The binder covers a surface formed by helices and neighboring strands of a NIPSNAP family protein from Microbacterium. Aromatic and aliphatic side chains lie there among charged ones, beside a strand whose backbone is open to hydrogen bonding.

Target sequence: MITIHLRYRIDVAAIDSFVEYAERWMKIIPRFGGTHHGYFLPAEGDSDEAFALFSFPSLAEYERYREASLVDPDSVEAYELAQRTRCIVRYERRIQRPLLPRP

Starting design, an 89-residue minibinder: DDDDDYVEAAIRFFEKRVEFLARQFELSESDDGDGGRRRRIFESASRLVRLVLRLLREAAGRDDREEIARLIEAAFELLREMARFVSFA

Predicted structure:
């Protein structure tokens, strides 16, 4: 299992657009076999920083998701929303192995 | 006419995807440790997509259906390679 960690710098004036972008992806990722752990919006500290976490069973399944999303209409619409509104200024991506609490 | 519409629609699709991937590449902050190798590979794939699209227009002009199918497949393979360097979602 791998977890994708995205750190966003967002345009604060366009935060409602970023929220819509996030809501779309939280629905899209499960259709591709991923698990979305949510978006984390600014509360205290930097007003333009947000995070997202989602997981796939393997790197190979994450790569298949990325390839398939290039032609998926919902994914394309989410991309176009972000590009049109410019709600995302920059991002960093890390891929990590999750270490989760045992029951 | 339907075939011409299909090929032109495909070209517009690929051009938009190249533009999207190029923007995602420029927005990324996490990629500066390889002496520009990532950028050179990404830009080479981008140039190859543009060449493939030019060849696709030429094949459409000759109504070469097998070449059209092959070039569309090649364009998707290049987009897949470019996508490895970016993230979305």
């Amino acid at each position: 299992m791998i977890t994708i960690h995205l750190r966003y710098r967002i345009d604060v004036a366009a935060i409602d657009s970023f929220v819509e972008y996030a809501e779309r992806w939280m629905k899209i990722i499960p259709r591709f076999g991923g698990t979305h752990h949510g978006y984390f919006l600014p509360a205290e500290g930097d007003s333009d920083e947000a995070f997202a976490l989602f997981s796939f069973p393997s790197l190979a399944e994450y790569e298949r998701y990325r390839e398939a999303s290039l032609v998926d209409p919902d994914s394309v619409e989410a991309y176009e929303l972000a590009q049109r509104t410019r709600c995302i200024v920059r991002y960093e991506r890390r891929i990590q192995r999750p270490l989760l609490p045992r029951p | 006419d339907d075939d011409d519409d299909y090929v032109e629609a495909a070209i517009r699709f690929f051009e938009k995807r190249v533009e999207f991937l190029a923007r995602q590449f420029e927005l990324s902050e996490s990629d500066d440790g390889d002496g520009g190798r990532r950028r050179r590979i990404f830009e080479s794939a981008s140039r190859l997509v543009r060449l493939v699209l030019r060849l696709l227009r030429e094949a459409a002009g000759r109504d070469d259906r097998e070449e059209i199918a092959r070039l569309i497949e090649a364009a998707f393979e290049l987009l897949r390679e470019m996508a490895r360097f970016v993230s979305f979602a």

All structures and outcomes here come from computer prediction, and none is a laboratory measurement. Each candidate is made from the best design so far and compared with it. Substitutions are always in the binder.

## Candidate 1

Q: What comes of E19R and L27F in the first helix, with R84Q in the third?

A: The set is computed to be highly unfavorable and is dropped. Binder L27 originally rests against target Y91 and pairs with its backbone, R84 bonds through its backbone to target R66, and E19 only grazes target Q83. The variant cannot be placed reliably, so its contacts and the responsible substitution are unknown.

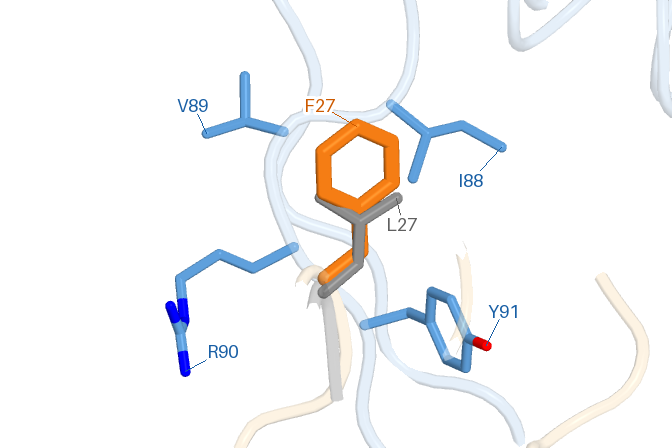
L27F near target I88, V89, R90 and Y91, with the old side chain gray, the new one orange and target residues blue. The close-ups each come from a single predicted structure, whose polar contacts are dashed; some don't hold up in repeat predictions, and the text doesn't count them.

## Candidate 2

Q: What does L27I do alone?

A: It is computed to be neutral and is not kept. Isoleucine preserves the contact and backbone pairing with target Y91 and also reaches target I88 and V89. These added hydrophobic contacts bring no clear benefit in this design.

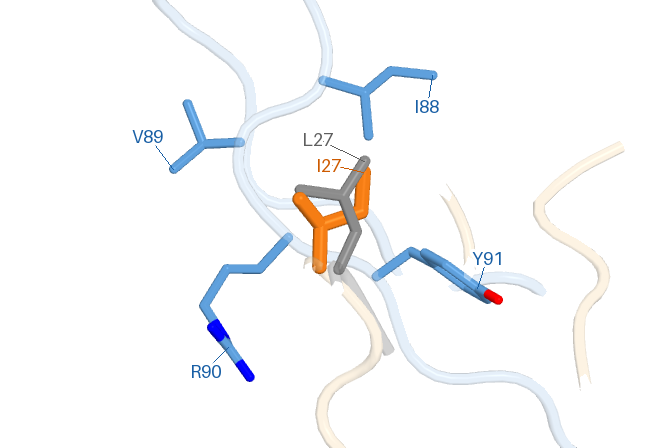
L27I beside target I88, V89, R90 and Y91.

## Candidate 3

Q: How does R17M, in the first helix, fare?

A: The computed effect is neutral, so arginine stays. Binder R17 hydrogen-bonds to the backbone of target L70 and lies against V76, whereas methionine leans on target L70 and Y79. Nonpolar contact may compensate for the lost bond.

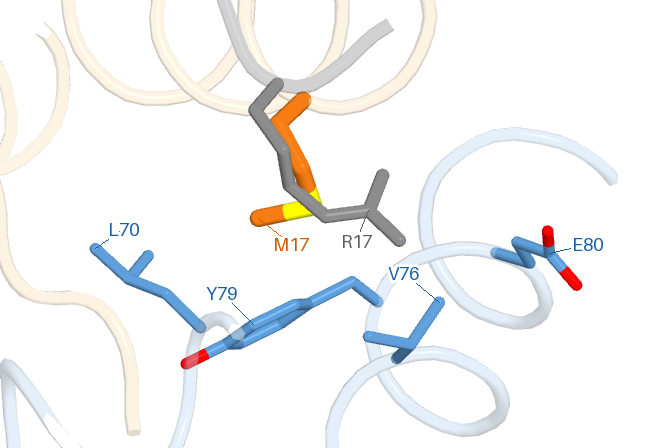
R17M among target L70, V76, Y79 and E80.

## Candidate 4

Q: What about E19D and R23L, with S87R in the binder's tail?

A: Together they are computed to be unfavorable and are discarded. Binder R23 had touched target Q83, near the like charge of R86, while S87 met target Y91 and R93. An arginine at 87 might be repelled by target R93, but no dependable complex emerges to support that idea or separate the substitutions.

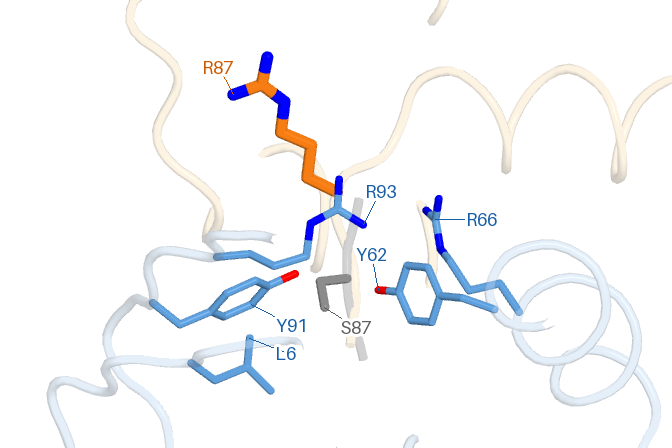
S87R with target L6, Y62, R66, Y91 and R93.

## Candidate 5

Q: What follows from F13Y, R84N and A89W?

A: This candidate is computed to be strongly unfavorable and is set aside. Beforehand, binder F13 touches target V71, R84 makes its backbone bond to target R66, and the terminal A89 sits against target W25. Tryptophan may be too large for that spot, though the variant's placement is too uncertain to tell.

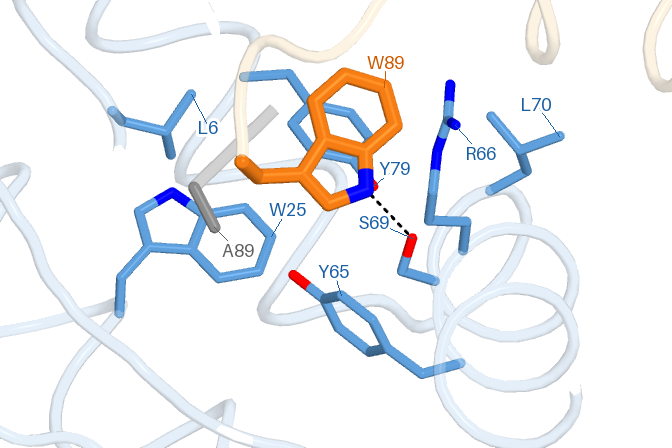
A89W with target L6, W25, Y65, R66, L70 and Y79.

## Candidate 6

Q: How do E19P, E29R and F76L turn out?

A: The combination is computed to be unfavorable and goes no further. Binder E29, in the loop after the first helix, had a salt bridge to target R90, while F76 only brushed target V71. Charge reversal would remove that bridge, and proline can disrupt a helix. Both explanations remain conjecture without a trustworthy model of the complex.

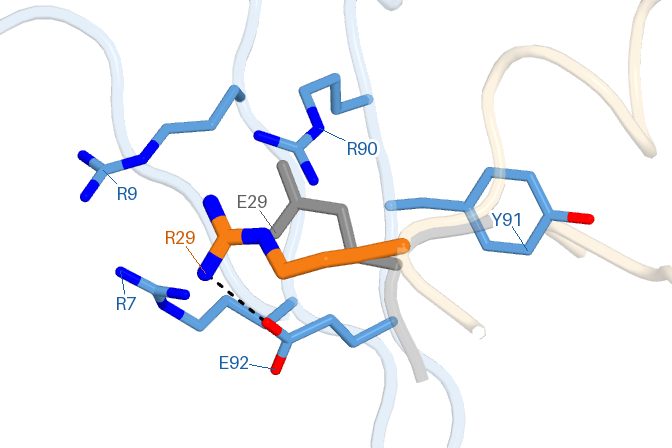
E29R near target R7, R9, R90, Y91 and E92.

## Candidate 7

Q: What happens with S28Y, E29W and A89L?

A: They are computed to be very unfavorable and are not adopted. Binder S28 and E29 had lain along the target strand around Y91, and A89 against target W25. All three side chains grow, so crowding is plausible, but the prediction settles on no clear binding arrangement.

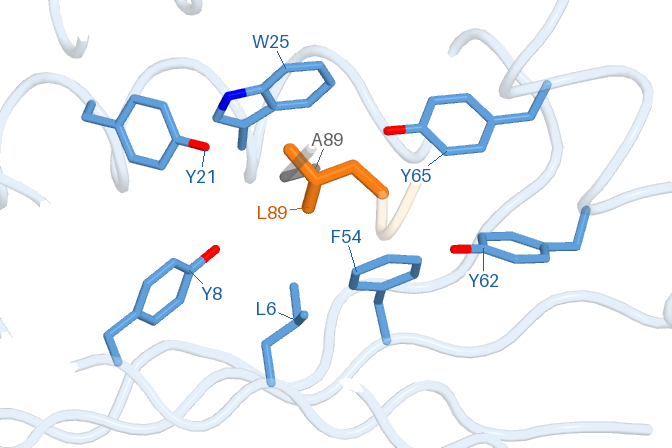
A89L, with the variant laid onto the earlier design's pose, near target L6, Y8, Y21, W25 and Y65.

## Candidate 8

Q: What is the effect of F88L, in the tail?

A: It is computed to be neutral, leaving the starting design in place. Phenylalanine lies on target R66 and L70. Leucine sits instead among target Y21, Y79, I88 and Y91, with backbone hydrogen bonds to Y8 and Y21. Binder A83 and R84 lose their backbone bonds to target R66, perhaps offsetting the gain.

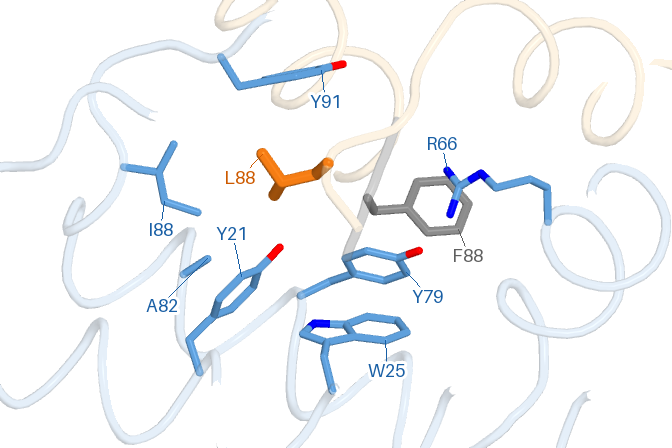
F88L with target Y21, R66, Y79, A82, I88 and Y91.

## Candidate 9

Q: And A83M, in the third helix?

A: This too is computed to be neutral and is not retained. Methionine keeps alanine's backbone bond to target R66 and adds contact with target R66, E67 and L70, while binder R84 loses its backbone bond. A flexible chain appears to fit without helping.

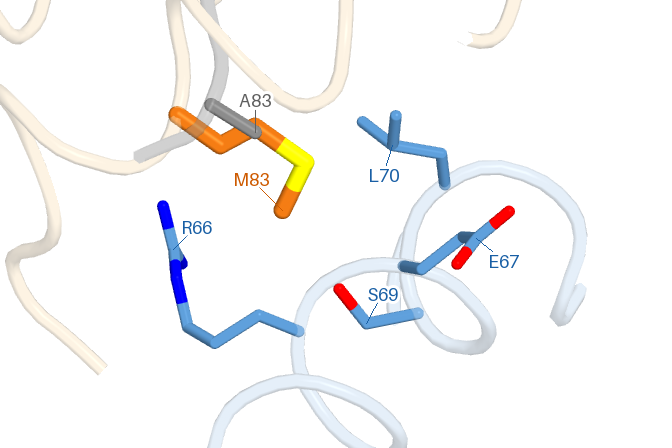
A83M beside target R66, E67, S69 and L70.

## Candidate 10

Q: How does R17Y compare?

A: Tyrosine is computed to be unfavorable and is rejected. It removes the arginine that bonds to target L70, and the resulting complex is too uncertain to read. Since methionine is tolerated here, the rigid ring is a likelier problem than the loss of charge or of that bond.

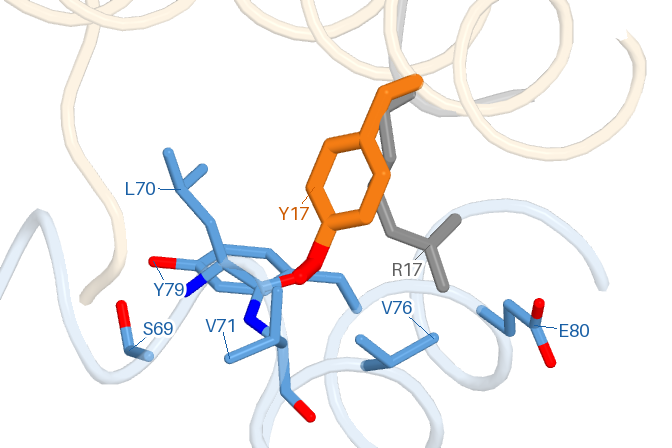
R17Y near target L70, V71, V76, Y79 and E80.

## Candidate 11

Q: What comes of Q24G, S28A and F88W?

A: The trio is computed to be highly favorable and becomes the best design so far, with all three carried forward. Binder residue 88 leaves target R66 and L70 to lie against Y79, A82 and Y91, its backbone bonding to Y8 and Y21. Binder G24 keeps the backbone bond to target Y91, and A28 adds one to target R90. Binder F20 and A83 now touch target L70, although binder R80 loses its salt bridge to target E67.

Leucine at 88 makes the same backbone bonds without benefit, so the broad indole ring may fill this aromatic site better. The credit could equally be shared with G24 and A28, since none is tested alone.

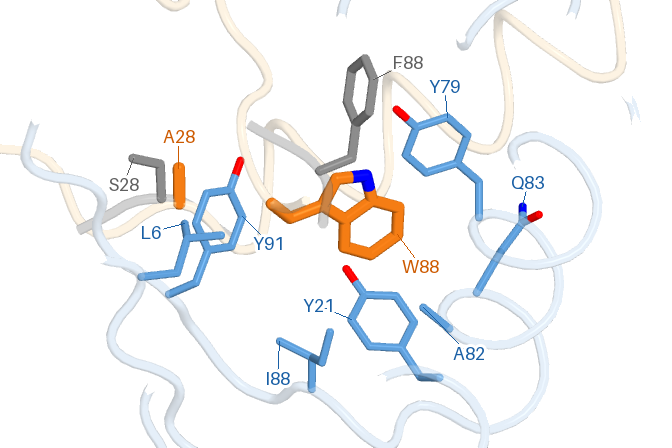
F88W and S28A with target Y21, Y79, A82, I88 and Y91.

## Candidate 12

Q: What do S87E, W88I and A89M do to the tail?

A: They are computed to be strongly unfavorable and are dropped. Binder E87 gains a salt bridge to target R93, but isoleucine at binder position 88 loses tryptophan's contacts with target Y79 and A82 and the backbone bond to Y21. Binder M89 reaches target Y79, and its backbone bond moves from target Y65 to Y62. Poorer filling of the aromatic site could contribute, as could the larger terminal residue.

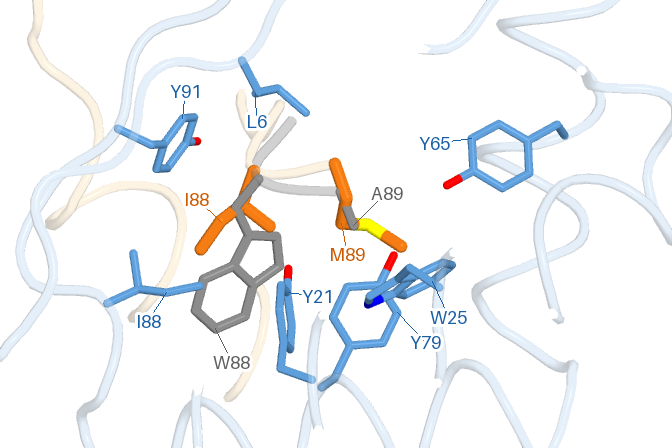
W88I and A89M with target Y21, W25, Y65, Y79, I88 and Y91.

## Candidate 13

Q: How do L21N, A83E and F85Y fare?

A: The computed result is very unfavorable, and none is kept. Binder L21 and A83 had both touched target L70, while F85 had little contact. Polar groups beside that leucine may be costly, but no reliable arrangement is predicted in which to check.

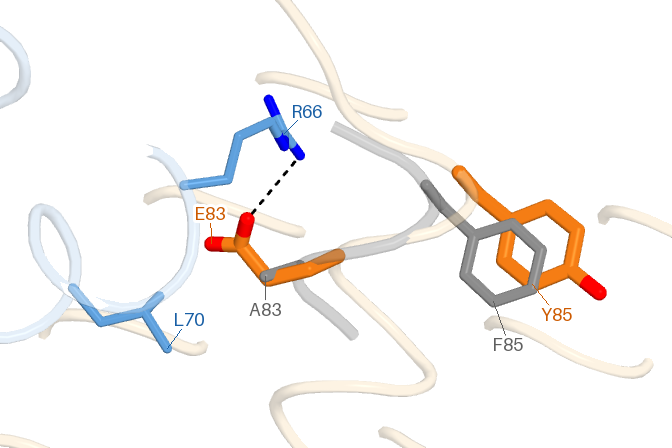
A83E and F85Y near target R66 and L70.

## Candidate 14

Q: What does A89H do alone?

A: It is computed to be highly unfavorable, so alanine stays. Histidine still touches target W25 and adds contact and a hydrogen bond with target Y79, but alanine's backbone bond to target Y65 disappears. The site seems to suit a small residue, perhaps because a larger one shifts the binder's end.

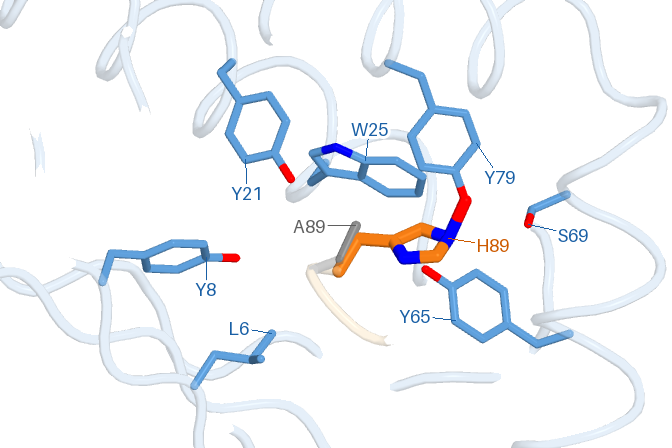
A89H among target Y21, W25, Y65 and Y79.

## Candidate 15

Q: What if A89H comes with F20A and L53I?

A: This set is also computed to be strongly unfavorable and is discarded. Binder F20 had covered target L70, V76 and Y79, whereas alanine only skims target Q83. Position 53, in the binder's second helix, has no consistent target contact either way. Binder H89 hydrogen-bonds to target Y65 and Y79, but it is already damaging alone, so the cost of F20A is unknown.

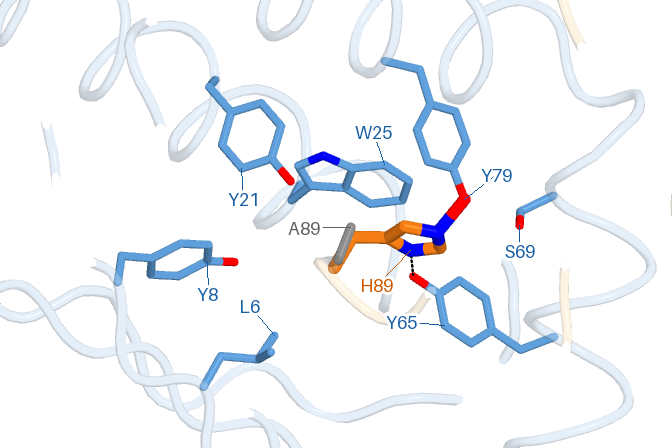
A89H with target W25, Y65, S69 and Y79.

## Candidate 16

Q: How does A83Y turn out?

A: It is computed to be very unfavorable and is not adopted. Tyrosine retains alanine's backbone bond to target R66 and contact with L70, and adds hydrogen bonds to target S69 and Y79. These contacts do not explain the decline. A rigid ring may fit less easily than methionine, though that was tried in an earlier design.

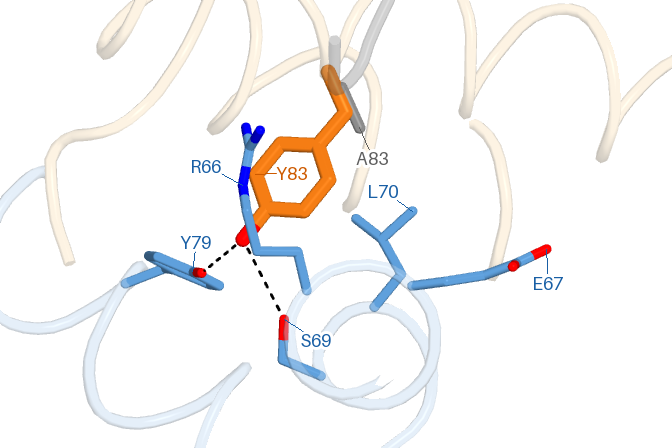
A83Y beside target R66, S69, L70 and Y79.

## Candidate 17

Q: What does L27I do in the design carrying G24, A28 and W88?

A: Here it is computed to be favorable and is carried into the new best design so far. Isoleucine keeps leucine's contacts with target I88 and Y91, including the backbone pairing, and adds target V89. Binder R23 gains a hydrogen bond to the backbone of target I88, while binder L21, G24 and E29 each give up an interaction. Branched isoleucine may suit the strand, but its earlier neutral result suggests that the benefit depends on the surrounding residues.

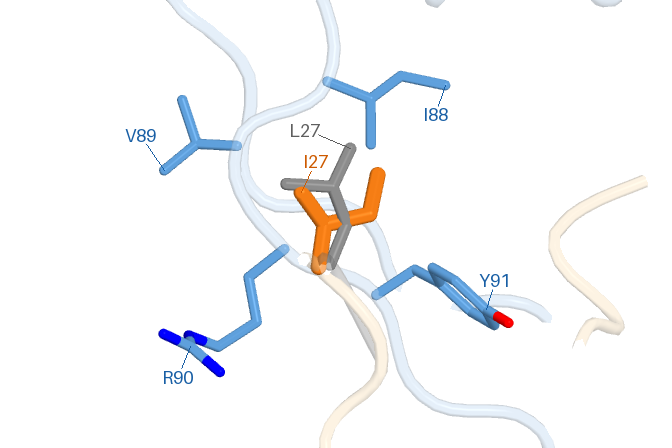
L27I against target I88, V89, R90 and Y91.

## Candidate 18

Q: What follows from R17M, R23F and A89H?

A: The group is computed to be unfavorable and is set aside. Binder M17 and F23 lose the arginines' hydrogen bonds to the backbones of target L70 and I88, and binder K16 loses its salt bridge to target E80. Binder H89 again bonds to target Y65 and Y79. Its earlier result makes it a suspect, without isolating it here.

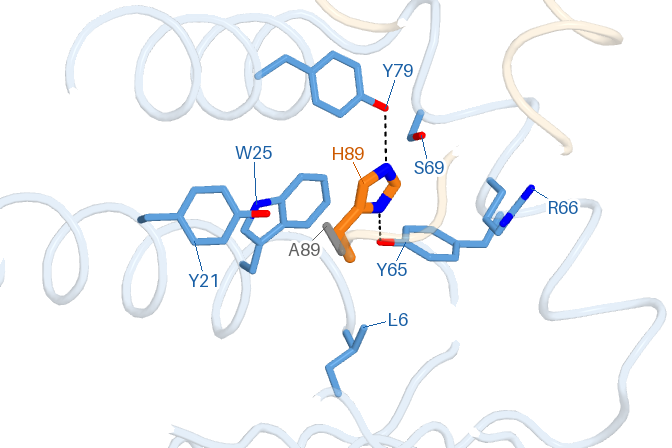
A89H near target W25, Y65, R66 and Y79.

## The resulting design

The overall best is candidate 17, which carries Q24G, L27I, S28A and F88W. It is computed to be far more favorable than the start, with a confidently predicted interface.

Final sequence: DDDDDYVEAAIRFFEKRVEFLARGFEIAESDDGDGGRRRRIFESASRLVRLVLRLLREAAGRDDREEIARLIEAAFELLREMARFVSWA

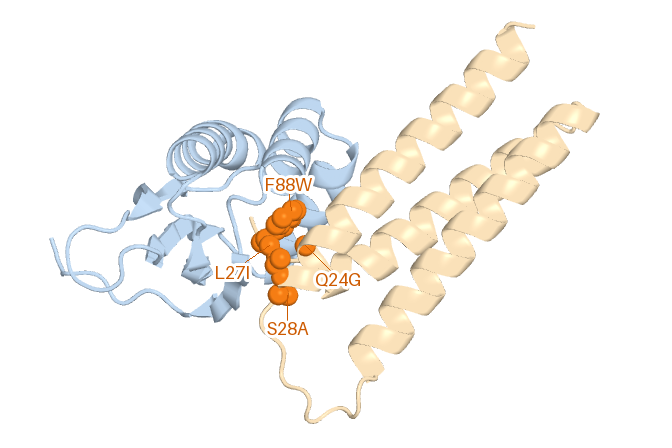
The whole final complex, with the target pale blue, the binder pale orange and side chains that differ from the start as orange spheres.

## What this target wants

The predictions favor a tail with a large aromatic residue followed by a small one. Binder W88 lies against target Y79, A82 and Y91, with backbone bonds to Y8 and Y21, while A89 meets target W25 and bonds to Y65. The evidence for tryptophan comes from grouped substitutions, including the small G24 and A28.

Along the target strand, they favor isoleucine at binder position 27 in this setting, with binder I27 and E29 pairing with the backbone of target Y91. On the helical side, the modelled interface uses nonpolar binder F13, F20 and A83 to cover target L70, V71, V76 and Y79. Binder R17 and R23 bond to the target backbone, and K16 pairs with target E80, though these roles are not all tested individually.

The predictions argue against tyrosine at binder positions 17 and 83, where methionine is tolerated in the starting design, and against enlarging A89: histidine is unfavorable alone, and every group with a larger residue there also does worse. Extra hydrogen bonds or salt bridges do not by themselves ensure better predicted binding.